# Reading a nanobody interface, swap by swap

The starting design was a 121-residue nanobody that sat against its target with all three CDR loops and a little framework. The target was a contact-dependent growth inhibition system immunity protein from Sphingomonadaceae, or possibly one domain of it. Nothing here was tested at the bench: the structures and all effects on binding are computed predictions.

Target: MRHRPLADVGKISFIAAMVAQKTDFGKTLEQLTGLRAGDPSDAPTELVEGILRSWKKPLNDLSNEEICDLVIQHDGYPFVLDLVFPKLETNPLFDGGHYPGDVLSVLIRADPEIWAERPQYKAALQSLYQRALHGSTDDVWGFRDSLGLPESGVQAN

Starting nanobody: QVQLVESGGGLVQAGGSLRLSCAASGFKIILYTMAWYRQAPGKEREWVAAISPGGRSKRYADSVKGRFTISRDNAKNTVYLQMNSLKPEDTAVYYCNVGPGNAWYYGFAYWGQGTQVTVSA

Numbering runs sequentially along each chain, with no antibody scheme. The binder's V2, F27, Y32, V98, F108 and Y110 gathered around target L35. CDR2 faced target D111, while CDR3 reached across to target I51 and the stretch from I72 to D75. Each round was compared with the parent sequence, meaning the best design up to that point.

## Round 1: Position 53

The first swap was P to N at position 53 in CDR2, where the proline rested against target H74. The variant ranked worse, and the starting design remained the parent sequence. No reliable docking emerged, so there were no new contacts to read. Proline restricts the backbone, and losing it may have loosened the turn facing the target.

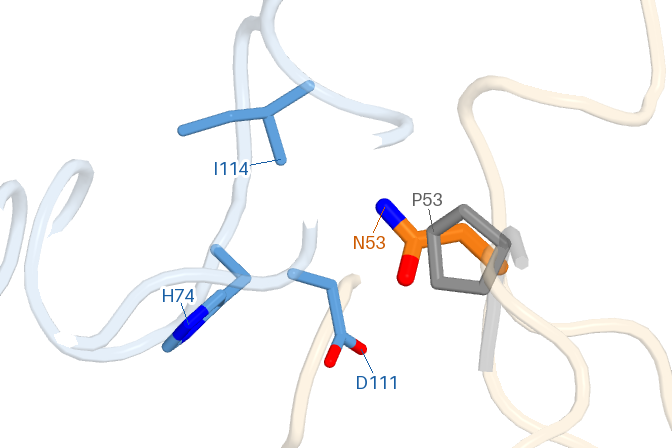
P to N at position 53 near target H74, D111 and I114, with the old side chain gray, the new one orange and target residues blue. Dashes in these pictures mark polar contacts in a single prediction; the text goes by what most predictions agree on, which may be fewer bonds.

## Round 2: Position 31

In CDR1, the leucine touching target P78 was swapped, L to F at position 31. This ranked better and became the parent sequence. The phenylalanine kept P78 and also reached target Y77, I114, A116 and E117. A broad ring probably filled this largely hydrophobic patch more completely, outweighing hydrogen bonds lost at binder G101 and Y110.

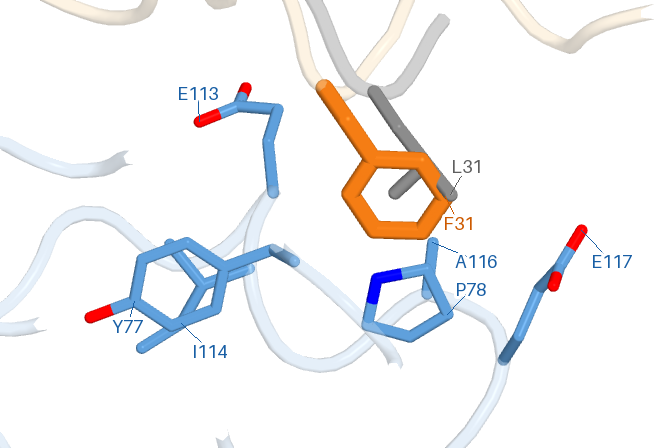
L to F at position 31, with target Y77, P78, I114, A116 and E117.

## Round 3: Position 31

Next came F to R at position 31, replacing the ring that lay between target Y77, P78, I114, A116 and E117. The result ranked far worse and was dropped. The complex could not be modelled with confidence. Despite the acidic residues nearby, the site seemed to favor a nonpolar side chain over a flexible, charged one that is costly to bury.

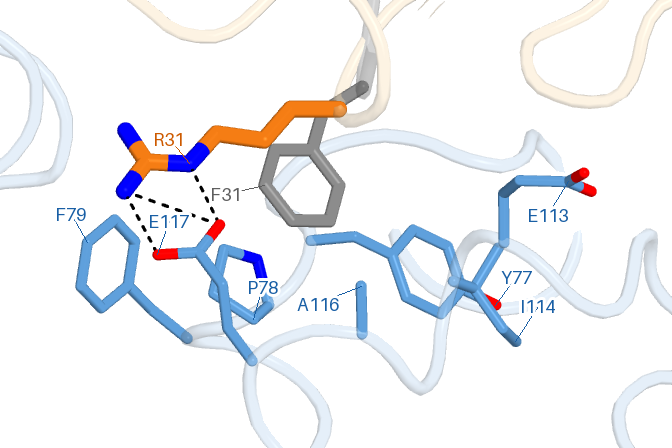
F to R at position 31, with target Y77, P78, E113, I114 and E117.

## Round 4: Position 109

The swap was A to V at position 109, a CDR3 alanine that only grazed target R36. The ranking was essentially unchanged, so alanine stayed. Valine made fuller contact with R36, but a little extra hydrocarbon beside a charged loop residue apparently added little.

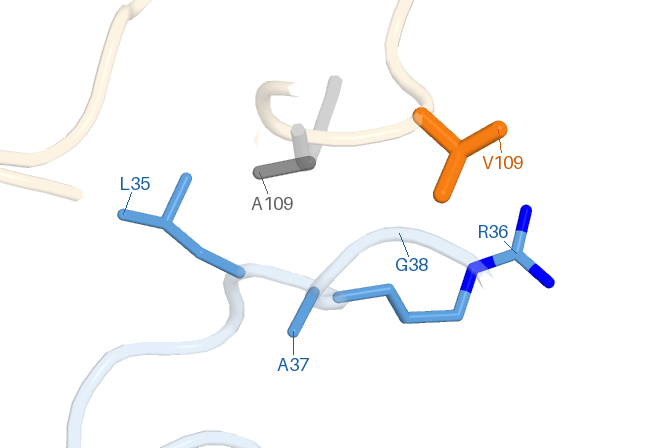
A to V at position 109, beside target L35 through G38.

## Round 5: Position 100

Elsewhere in CDR3, a proline that just brushed target D75 was swapped, P to L at position 100. The leucine version ranked better and was carried forward. It settled against target I51, L52, W55 and D75. Binder G101 also regained its backbone hydrogen bond to D75, and binder N102 added a hydrogen bond to target Q73. Leucine likely reached a greasy helix face that proline's compact ring covered poorly, and a freer backbone may have helped its neighbors.

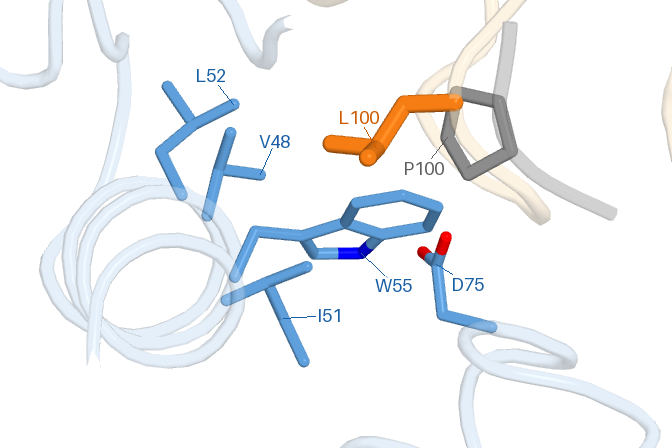
P to L at position 100, with target V48, I51, L52, W55 and D75.

## Round 6: Position 54

This round tried G to H at position 54, where the CDR2 glycine had only glancing contact with target E113. It ranked far worse, leaving the parent sequence in place. Histidine touched target D111 and E113 and made a backbone hydrogen bond to D111, so the contacts alone did not explain the drop. The turn may need glycine's small size or its access to unusual backbone angles.

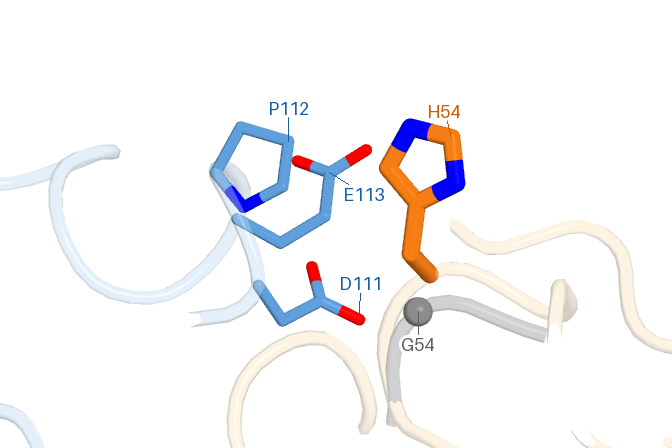
G to H at position 54, next to target D111, P112 and E113.

## Round 7: Position 108

The CDR3 phenylalanine lying across target L35, R36, A37 and W55 was swapped, F to L at position 108. The two designs ranked about level, and phenylalanine was retained. Leucine held L35, R36 and A37 but fell short of W55, while contacts at binder G101 and Y106 also lapsed. Covering the target's L35 loop seemed to matter more than being aromatic.

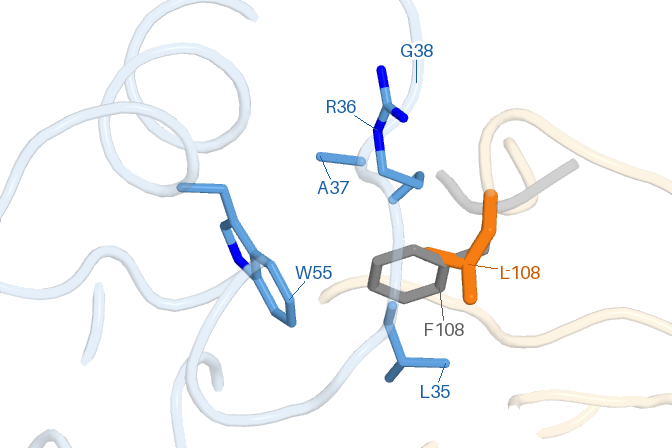
F to L at position 108, with target L35, R36, A37 and W55.

## Round 8: Position 109

The swap was A to D at position 109, again replacing the alanine that skimmed target R36. The ranking hardly moved, and the swap was not kept. Aspartate could in principle pair with that arginine, but here it remained at the fringe with no salt bridge. Small gains at binder N102 and Y106 came alongside L100 losing touch with target W55.

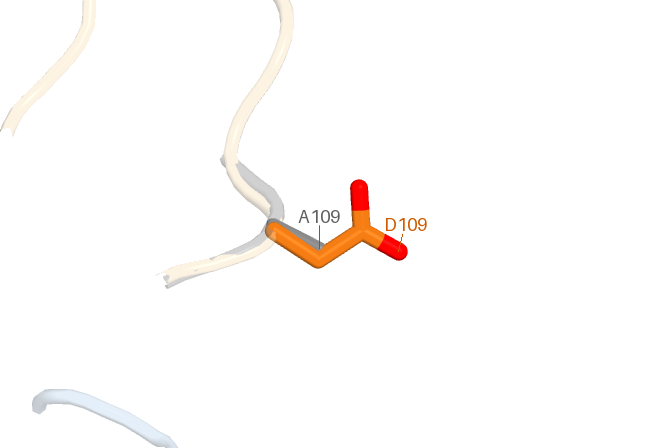
A to D at position 109, with no target residue near enough to be drawn.

## Round 9: Positions 30 and 109

Two swaps went in together: I to R at position 30 and A to D at position 109. The CDR1 isoleucine had leaned on target E113, and the alanine had slight contact with target R36. Together they ranked better, and both entered the parent sequence.

Binder R30 formed a salt bridge with E113 and touched target A116. Binder D109 now made a salt bridge and backbone hydrogen bonds with R36, and CDR2 rearranged its contacts around target D111. Matching charges plausibly helped. Since the aspartate alone had been neutral, adding the arginine made the difference, though whether it would have done so without D109 was not tested.

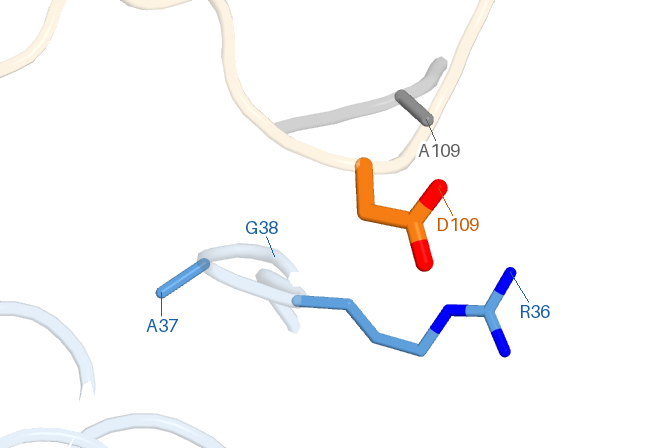
A to D at position 109, one of this round's two swaps, with target R36, A37 and G38.

## Round 10: Position 54

The glycine, whose backbone now hydrogen-bonded to target D111, was swapped, G to Q at position 54. This variant ranked far worse and was set aside. The prediction gave no trustworthy placement. Glutamine is more flexible than histidine yet fared badly too, suggesting that the turn had little tolerance for a sizeable side chain.

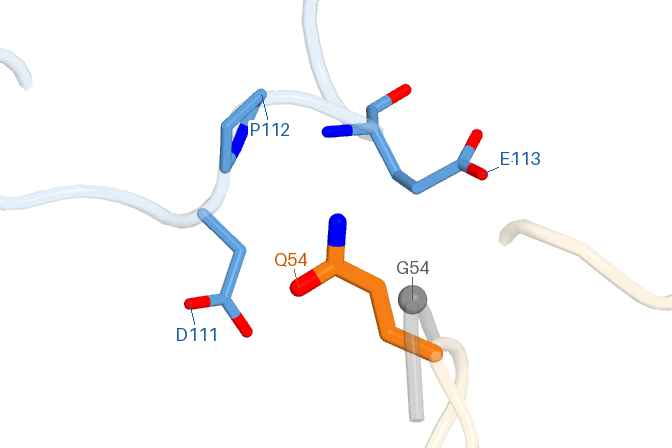
G to Q at position 54, near target D111, P112 and E113.

## Round 11: Position 102

Here the swap was N to Q at position 102 in CDR3. The asparagine had hydrogen-bonded to the backbone of target I72 and was held against target Q73 by further hydrogen bonds. Glutamine ranked worse, so asparagine stayed. The backbone pairing with Q73 survived, but the side chain shifted to target H74 and gave up the I72 bond. One extra methylene probably carried the amide past its best partners.

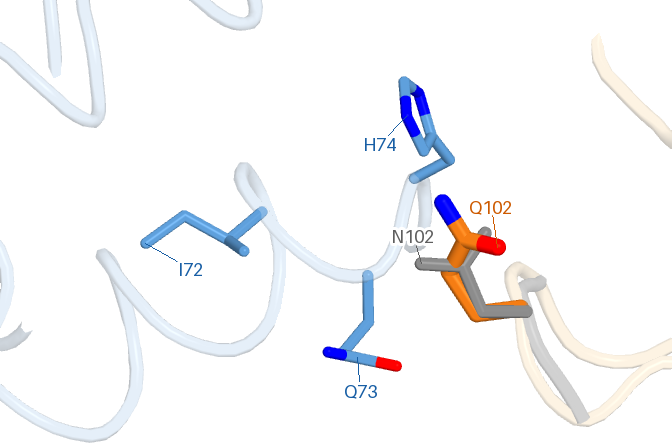
N to Q at position 102, with target I72, Q73 and H74.

## Round 12: Position 32

In CDR1, the tyrosine against target L35 was swapped, Y to H at position 32. Histidine ranked better and joined the parent sequence. It touched the same L35, so its own contacts offered no explanation. Elsewhere, binder G55 and R56 gained backbone hydrogen bonds to target D111 and binder P53 reached target E113, while V2, R30 and D109 on the binder lost some contact. The smaller ring may have let the nanobody seat slightly differently.

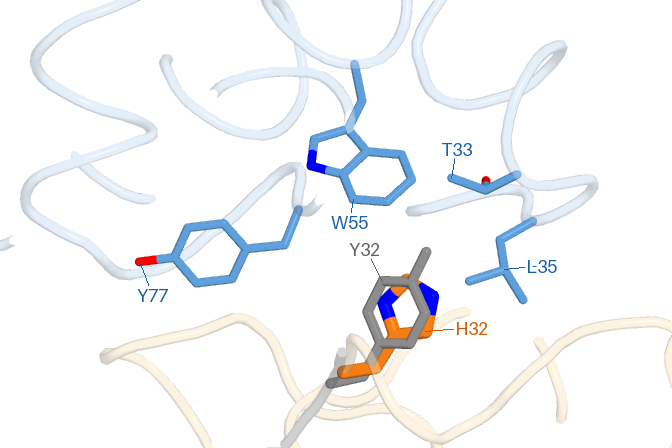
Y to H at position 32, with target T33, L35, W55 and Y77.

## Round 13: Positions 54 and 108

This round combined G to R at position 54 with F to M at position 108. The glycine backbone had bonded to target D111, and the phenylalanine had covered target L35, A37 and W55. The pair ranked far worse, and neither was kept. No convincing binding mode was predicted. Earlier results made position 54 the likelier cause, but the effect of methionine could not be separated out.

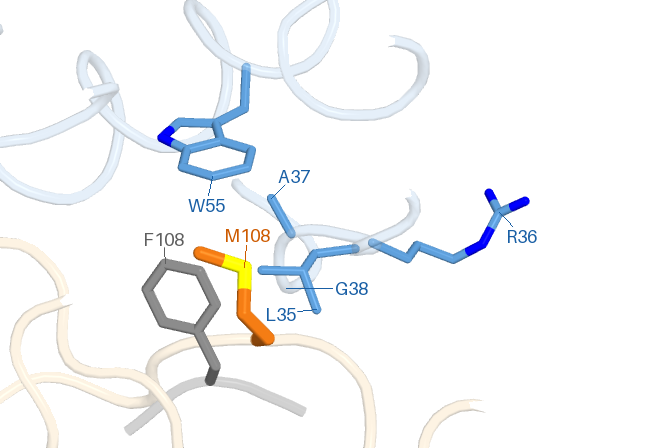
F to M at position 108, one of this round's two swaps, with target L35, A37 and W55.

## Round 14: Positions 56 and 102

The swaps were R to L at position 56 and N to R at position 102. The CDR2 arginine had hydrogen-bonded to the backbone of target R109 and A110 and engaged D111 and P112. The asparagine had bonded to target I72 and Q73. Against the parent sequence, the combination ranked far worse and was discarded.

Binder L56 retained only its contact with P112. Binder R102 kept the Q73 backbone pairing and touched target H74 but lost I72. Binder G55 and N74 also lost hydrogen bonds. Both sites gave up polar anchors, so either or both could have caused the fall.

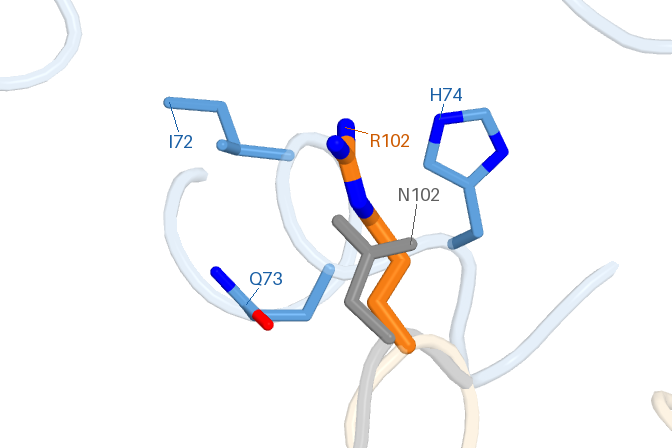
N to R at position 102, one of this round's two swaps, with target I72, Q73 and H74.

## Round 15: Position 108

The swap was F to W at position 108, replacing the ring that spanned target L35, A37 and W55. Tryptophan ranked far worse, and the parent sequence stood. It touched target R36, A37, L52 and W55 but left L35, and hydrogen bonds from binder R56, N74 and G101 disappeared. Given that leucine had been tolerated, the larger ring was probably too bulky and disturbed the wider fit.

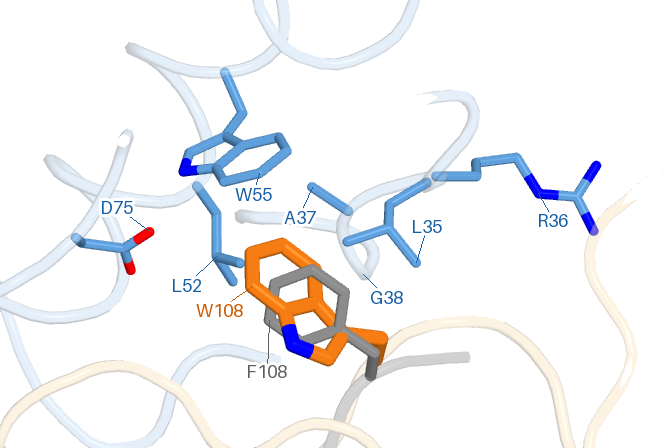
F to W at position 108, with target L35, R36, A37, L52 and W55.

## The final design and what the target favors

The best design came from round 12 and ranked far better than the start, with a confidently predicted interface. It carried I to R at position 30, L to F at position 31, Y to H at position 32, P to L at position 100 and A to D at position 109.

Final nanobody: QVQLVESGGGLVQAGGSLRLSCAASGFKIRFHTMAWYRQAPGKEREWVAAISPGGRSKRYADSVKGRFTISRDNAKNTVYLQMNSLKPEDTAVYYCNVGLGNAWYYGFDYWGQGTQVTVSA

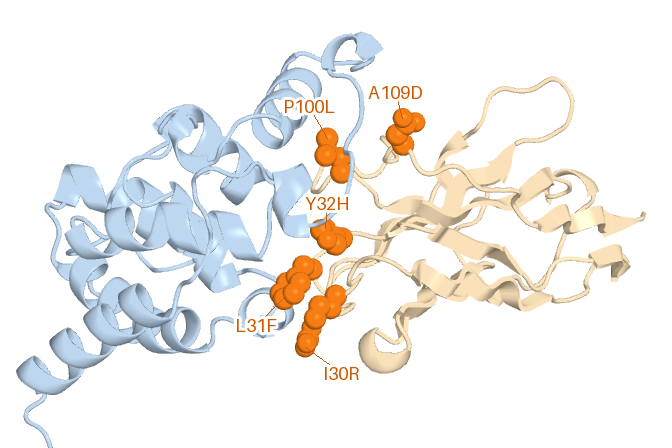
The whole final complex, with the target pale blue, the binder pale orange and the side chains that differ from the start as orange spheres.

The predictions favored well-fitted nonpolar side chains at three binder positions: phenylalanine at 31 against target Y77, P78 and I114; leucine at 100 against target V48, I51 and L52; and phenylalanine or leucine at 108 beside target L35. The binder's cluster around L35 persisted, with histidine preferred over tyrosine at 32.

On the polar side, they favored binder K28 and R30 facing target E117 and E113, a CDR2 turn with P53, G54 and R56 wrapped around target D111, and the short amide of binder N102 at target I72 and Q73. Binder position 109 was permissive, and its salt bridge was absent from the final model.

The predictions argued against arginine at binder position 31, tryptophan at 108, longer side chains at 102 and asparagine in place of P53. Most consistently, they argued for leaving G54 alone, since every design that replaced it ranked far worse.